Side-chain replacements in a nanobody against ribose-phosphate diphosphokinase

The binder covered a patch of bacterial ribose-phosphate diphosphokinase formed by two helical stretches and their adjoining loops, where nonpolar side chains lay among basic and acidic ones. All structures and binding changes described here were computed, and none was measured.

Target sequence: MENYKSHTPVLVDDIISTARTMIETVGHLKRAEMKAPVCIGVHAVFSGNAYRELQDAGTADIVTCNTIPHESNRIDISDILASGLTAVTAQIQKEK

Starting nanobody sequence: QVQLQESGGGLVQAGGSLRLSCTVSGRTSSIYVDGWFRQAAGKGREFVAAMDSLFGDTYHTDSVKGRFTISKDSAKNTMYLQMNSLKPEDTAVYYCAHRSGLFGYRDEEKYKNWGQGTQVTVSS

Predicted complex (target, then binder):
Amino acid sequence: MENYKSHTPVLVDDIISTARTMIETVGHLKRAEMKAPVCIGVHAVFSGNAYRELQDAGTADIVTCNTIPHESNRIDISDILASGLTAVTAQIQKEK
Amino acid sequence: QVQLQESGGGLVQAGGSLRLSCTVSGRTSSIYVDGWFRQAAGKGREFVAAMDSLFGDTYHTDSVKGRFTISKDSAKNTMYLQMNSLKPEDTAVYYCAHRSGLFGYRDEEKYKNWGQGTQVTVSS
């Protein structure tokens, strides 16, 4: 079925540093005649020219979490971290 | 500025061959597509062939597959279109063009930089 070609692919990774694997995956999506993907990462390391090169591959968007300050940050995980800290703190106090 | 210059056009008899050249300077991206389009008299400009910079993949429109081959010489910043088994319907002005990004290599509107064109005329 050709429905998958009409959907926007989403590429997800925990760390985007050189972006090389992600750029090559974008190239393979082009070979498969799919749409330009949205790329999502947690940690926006982006060494060297990686961010520019990932943009130049023709991605539809690049979105990262706010764990490392970067212009791609769109996902704020502060509330998730605060909830986890509260839970860990409560567990430590129970064990005393 | 990206600048493109075609050469190699001319008059040739059906069944003959030509090689077009396109010199490209001033590229600002390492990930791009360069391509060839053509425009016959009274018609719109149509996609002929393209090559991407990432894997060196080549693409050809169906009517030229097996007859035309796109290639490049990176040392000379030159892209080629080898045209064999030419037919009168290949008569057109041939343009080389450049764009950043990999998607939509057939889409004329995505190419931002164009050469001035070179005439290819195939007589019967």

Residues are numbered sequentially along each chain, without an antibody numbering scheme. Each trial altered the parent sequence, meaning the best design up to that point. Replacements are always in the binder, and the residues they contact belong to the target.

Trial 1 combined I31->Y in CDR1, F55->L in CDR2 and L102->G in CDR3. I31 had packed against target E53, D56 and A57, and F55 against E24, G27, H28 and R31. L102 had touched K30 and made a backbone hydrogen bond to A57. Computationally, the variant bound comparably to the parent sequence, which was kept. Y31 additionally reached I23, L55 retained only G27 and H28, and G102 merely grazed the surface. Gains and losses may have cancelled.

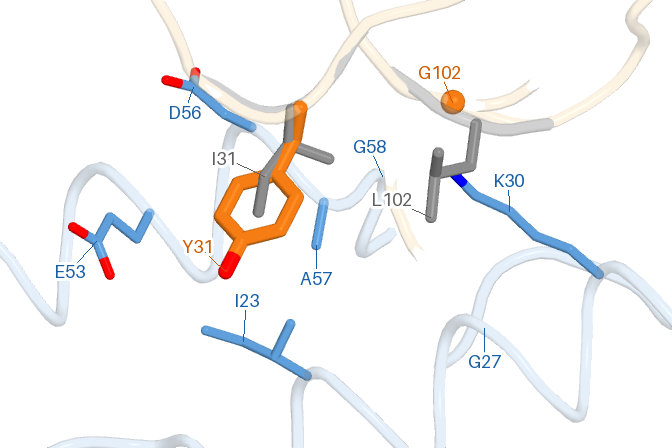
I31->Y and L102->G near target I23, K30, E53, D56 and A57, with old side chains gray, new ones orange and target residues blue. Here and below, any dashes link polar atoms that lie close in one sampled model; the discussion ignores those that don't recur across predictions.

Trial 2 introduced I31->L, D57->I and L102->F. Binder D57 had formed a salt bridge with target R31, while I31 and L102 both rested on A57. Predicted binding was greatly impaired, and the variant could not be placed reliably. Isoleucine cannot pair with arginine as aspartate does, which may have contributed.

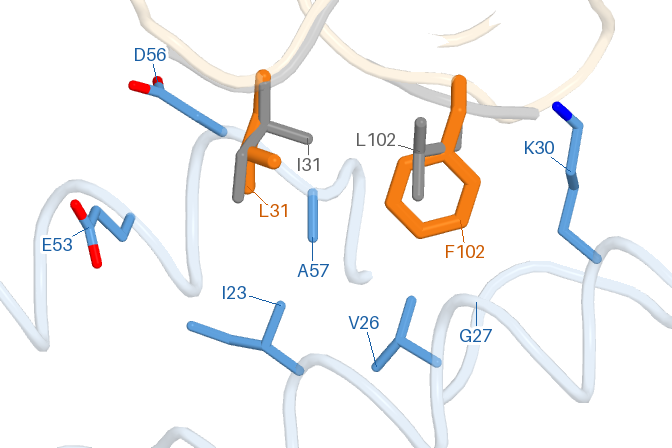
I31->L and L102->F overlaid on the parent pose, near target K30, E53, D56 and A57.

Trial 3 made S29->G, S30->P and I31->L in CDR1. S29 had hydrogen-bonded to target D56, S30 had brushed E53, and I31 had packed against both. The model gave much looser binding and no dependable pose. Glycine removed a hydroxyl and proline restricts the backbone, so the loop may have lost its fit.

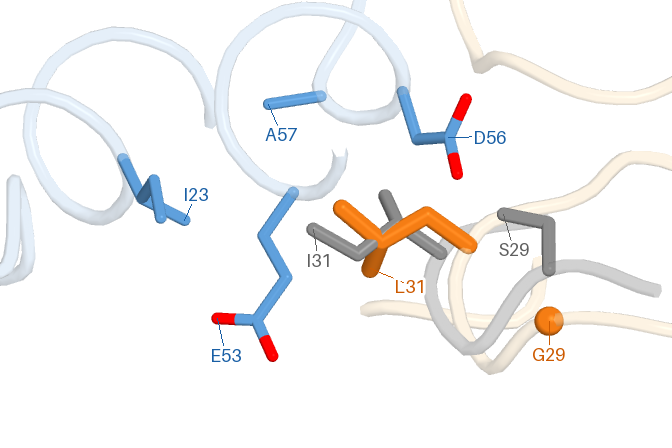
I31->L and S29->G near target I23, E53, D56 and A57.

Trial 4 combined S29->R, L54->Q and F103->L. S29 had bonded to target D56, and L54 in CDR2 had packed on I23. F103 in CDR3 had spread across V26, K30, K35, A36, P37 and G58. In the calculation, this variant bound far less favorably than the parent sequence, with its position unresolved. Polar glutamine and the smaller leucine could both have weakened nonpolar packing.

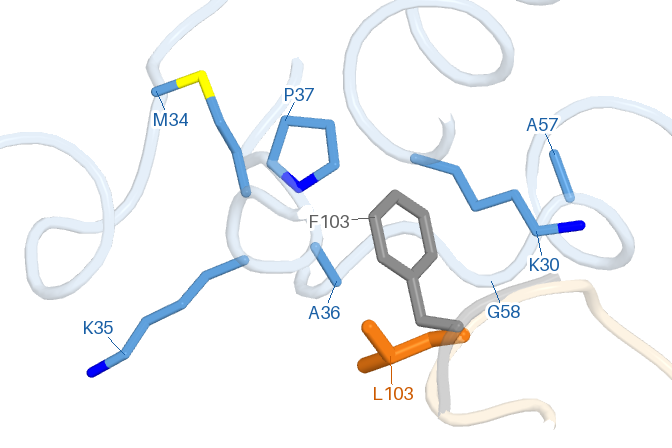
F103->L overlaid on the parent pose, near target K30, K35, A36, P37 and G58.

Trial 5 introduced I31->R, L54->Q and L102->D, whose original side chains had rested on target A57 or, for L54, on I23. Binding was predicted to be severely impaired, and no convincing complex emerged. Placing charged or polar groups against these nonpolar residues was plausibly costly.

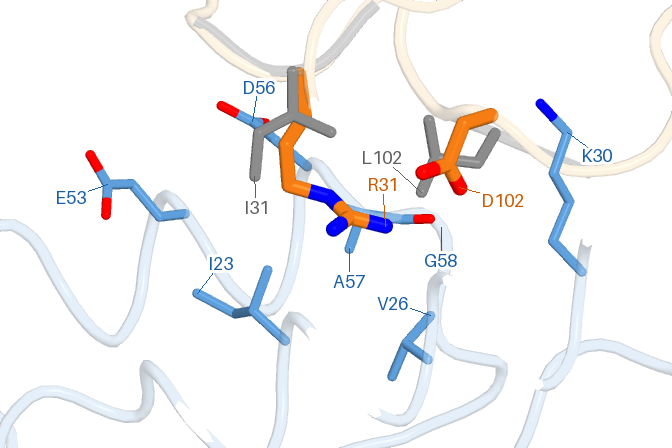
L102->D and I31->R overlaid on the parent pose, near target I23, K30, D56 and A57.

Trial 6 made S30->R, I31->L and F103->L. S30 and I31 had met target E53, and F103 had covered the loop around A36. Much looser binding was predicted, without a trustworthy pose. Both leucine replacements had appeared in earlier setbacks, but neither was tested alone.

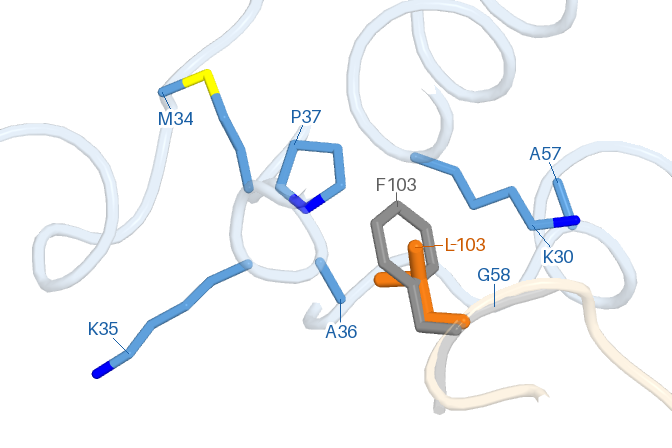
F103->L overlaid on the parent pose, near target M34, K35, A36 and P37.

Trial 7 combined S29->Y, L54->V and Y105->E. S29 had bonded to target D56, L54 had touched I23, and Y105 in CDR3 had packed on K30. Computationally, the variant fell far behind the parent sequence, and its placement was uncertain. Tyrosine may have crowded D56, or valine fallen short of I23.

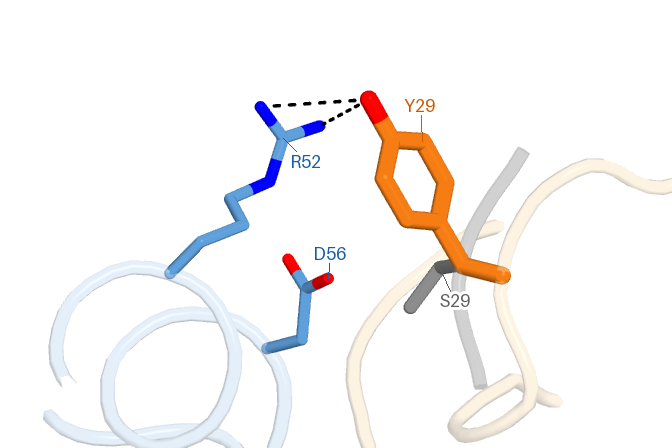
S29->Y near target R52 and D56.

Trial 8 introduced S29->R, F103->Y and Y105->E. S29 had hydrogen-bonded to target D56, while both aromatic residues had packed on K30. Predicted binding improved, and this variant became the parent sequence.

R29 formed a salt bridge with D56, despite lying against the like-charged R52 of the target. E105 formed another with K30, as binder D52 lost its own to that lysine. Y103 kept a narrower footprint on K30, A36 and G58, and the backbone of L102 now bonded to D56. The new charge pairs probably helped, although R29 and E105 had each appeared in a poorly scoring variant, so their value seemed to depend on the accompanying replacements.

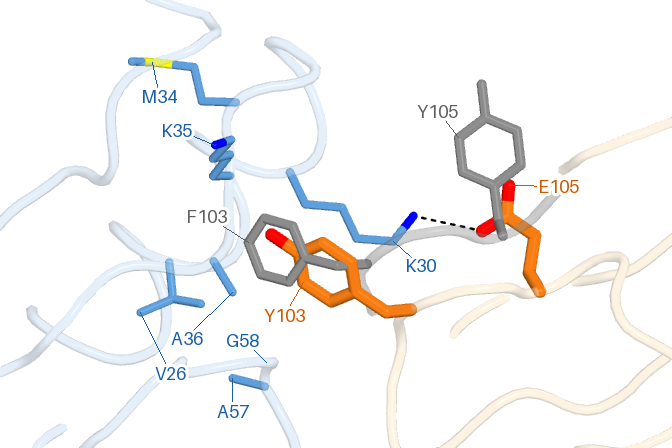
F103->Y and Y105->E near target K30, A36 and G58.

Trial 9 made S30->H, F55->N and E105->A. In the new parent sequence, S30 hydrogen-bonded to target E53, F55 lay along the helix from E24 to R31, and E105 paired with K30. The model indicated much looser binding. H30 only skimmed E53, N55 touched only R31, and A105 had no lasting contact. Binder D52 and D57 took up salt bridges with K30, but these apparently could not offset the losses.

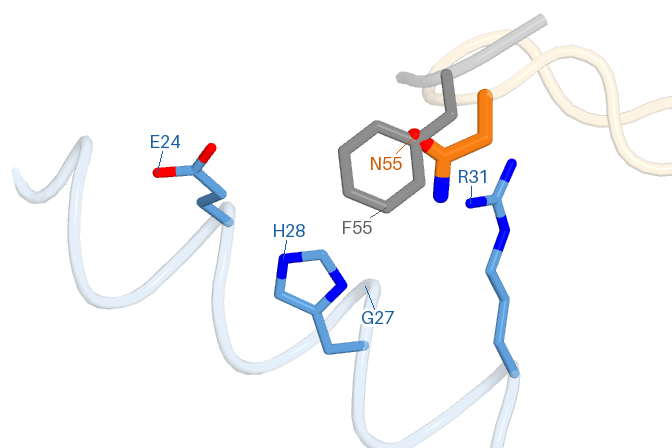
F55->N near target E24, G27, H28 and R31.

Trial 10 combined F55->L, G101->K and Y103->R. F55 had packed along the helix around target G27, G101 in CDR3 had scarcely reached D56, and Y103 had rested on K30, A36 and G58. Computationally, the variant bound more favorably than the parent sequence and replaced it.

L55 retained G27, H28 and R31, and K101 packed against D56, though without a salt bridge. R103 preserved the tyrosine's packing and added hydrogen bonds to the backbone of M34 and G58. Binder D52 also regained its salt bridge with K30. Arginine may suit this site because its long stem can pack while its tip donates hydrogen bonds to backbone carbonyls, but the individual contributions were not separated.

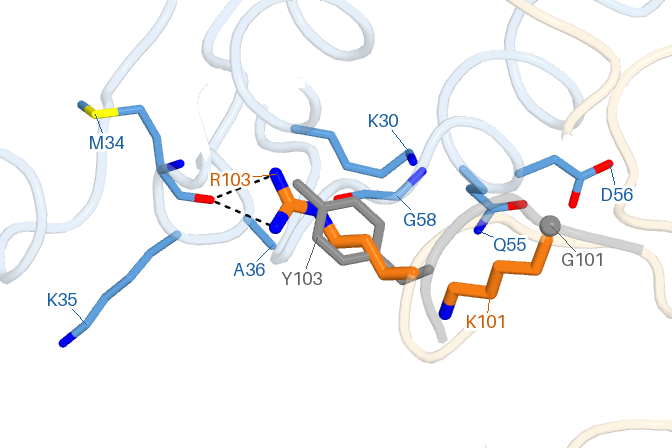
Y103->R and G101->K near target K30, M34, A36, D56 and G58.

Trial 11 introduced R29->S, R103->F and K110->L. R29 had paired with target D56, R103 had bonded to M34 and G58, and K110 in CDR3 had no persistent contact. Predicted binding was greatly impaired. S29 only grazed E53 and D56, F103 packed on K30, A57 and G58 without hydrogen bonds, and L110 remained off the interface. Losing the arginines' polar contacts was the likeliest cause.

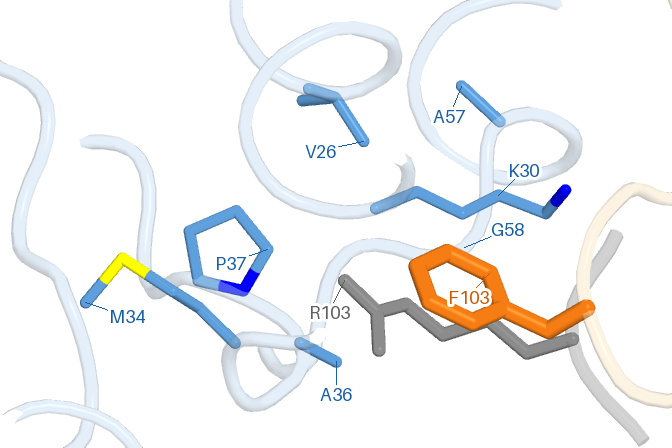
R103->F near target K30, M34, A57 and G58.

Trial 12 made D57->Y and Y59->K in CDR2, together with R103->H. D57 had paired with target R31, Y59 had hydrogen-bonded to K30, and R103 had reached the backbone of M34 and G58. Far looser binding was computed, with no reliable pose. Removing an acid and adding a lysine beside these basic target residues probably upset the charge match.

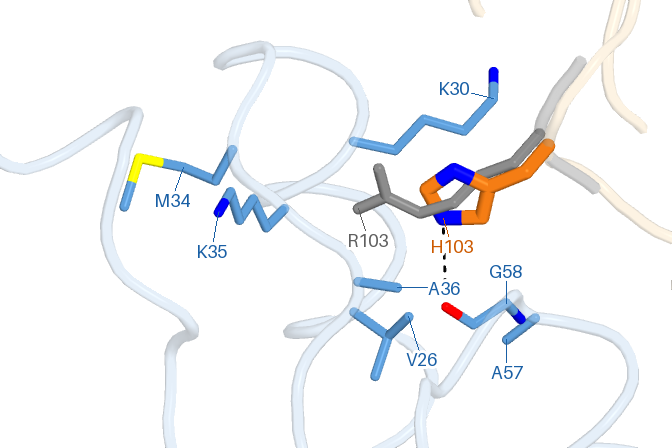
R103->H near target K30, M34, A36 and G58.

Trial 13 combined I31->V, L55->V and E105->N. I31 had packed around target A57, L55 around G27, and E105 had paired with K30. In the model, the variant bound far less favorably than the parent sequence and found no settled position. All the new side chains were smaller and asparagine is uncharged, so packing and charge pairing may both have suffered.

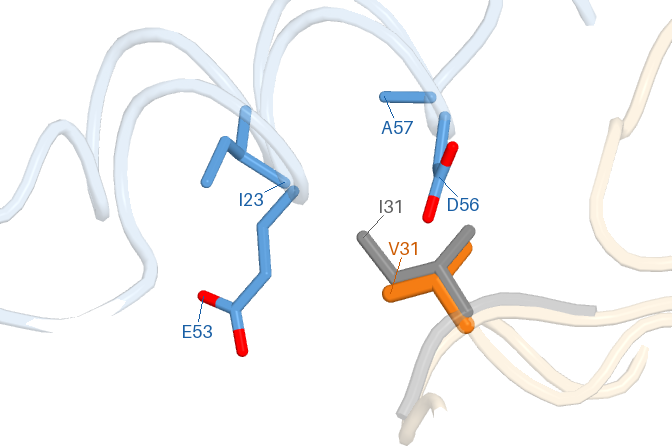
I31->V overlaid on the parent pose, near target I23, E53, D56 and A57.

Trial 14 restored starting residues through R29->S, K101->G and R103->F. R29 and K101 had contacted target D56, and R103 had bonded to M34 and G58. Binding was predicted to be greatly impaired. S29 and the backbone of G101 hydrogen-bonded to D56, and F103 recovered its broad footprint, but the salt bridge from binder D52 to K30 disappeared. As in trial 11, the starting residues seemed unable to compensate for the arginines' interactions.

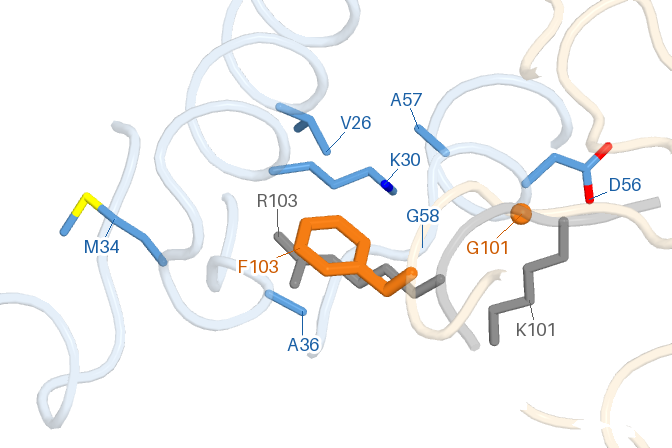
R103->F and K101->G near target K30, M34, D56 and G58.

Trial 15 introduced I31->K, R103->V and E105->D. I31 had packed on target E53, D56 and A57, while R103 and E105 both met K30. The prediction was much looser binding, with no credible pose. Valine cannot make arginine's side-chain hydrogen bonds, and aspartate may have been too short to reach K30.

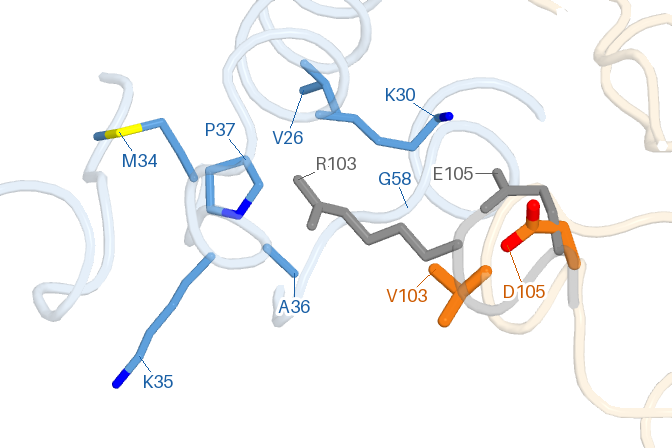
R103->V and E105->D overlaid on the parent pose, near target K30, M34 and G58.

Trial 16 made S30->I, Y59->N and R103->M. These positions had hydrogen-bonded to target E53, K30, and the M34 and G58 backbone, respectively. Computationally, the variant bound far less favorably than the parent sequence, and its pose was uncertain. The side chains of isoleucine and methionine cannot donate hydrogen bonds, and asparagine lacks tyrosine's reach, which could explain the decline.

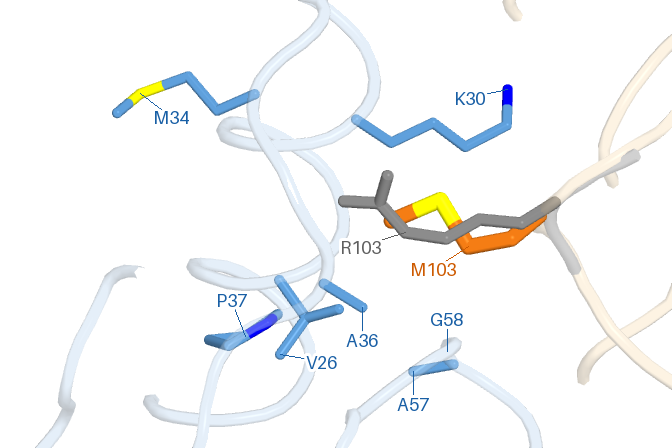
R103->M near target K30, M34, A36 and G58.

The best design overall came from trial 10 and carried S29->R, F55->L, G101->K, Y105->E and F103->R, the last by way of tyrosine. Its predicted binding was far better than that of the starting nanobody, although the modelled interface was only moderately certain.

Final nanobody sequence: QVQLQESGGGLVQAGGSLRLSCTVSGRTRSIYVDGWFRQAAGKGREFVAAMDSLLGDTYHTDSVKGRFTISKDSAKNTMYLQMNSLKPEDTAVYYCAHRSKLRGERDEEKYKNWGQGTQVTVSS

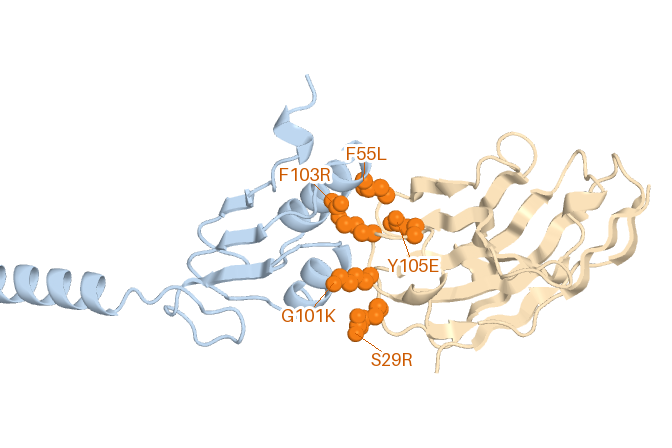
The final complex, with the target pale blue, the binder pale orange and side chains that differ from the start shown as orange spheres.

Because replacements always came in groups, the preferences of this target remain inferences. The predictions favored acidic binder residues at 52, 57 and 105 facing target K30 and R31, supported by Y59. Around target D56 and E53, they favored arginine at 29, lysine at 101 and serine at 30. At 103 they favored arginine, able both to pack and to hydrogen-bond to the M34 and G58 backbone. Packing came from isoleucine at 31 and leucine at 54, 55 and 102, with phenylalanine also workable at 55. Tyrosine at 31 was tolerated in one combination, alongside glycine at 102. The predictions disfavored combinations that removed the charge pairs, put leucine, valine or a basic residue at 31, replaced L54, or gave up R103 for a side chain without its reach and hydrogen bonding.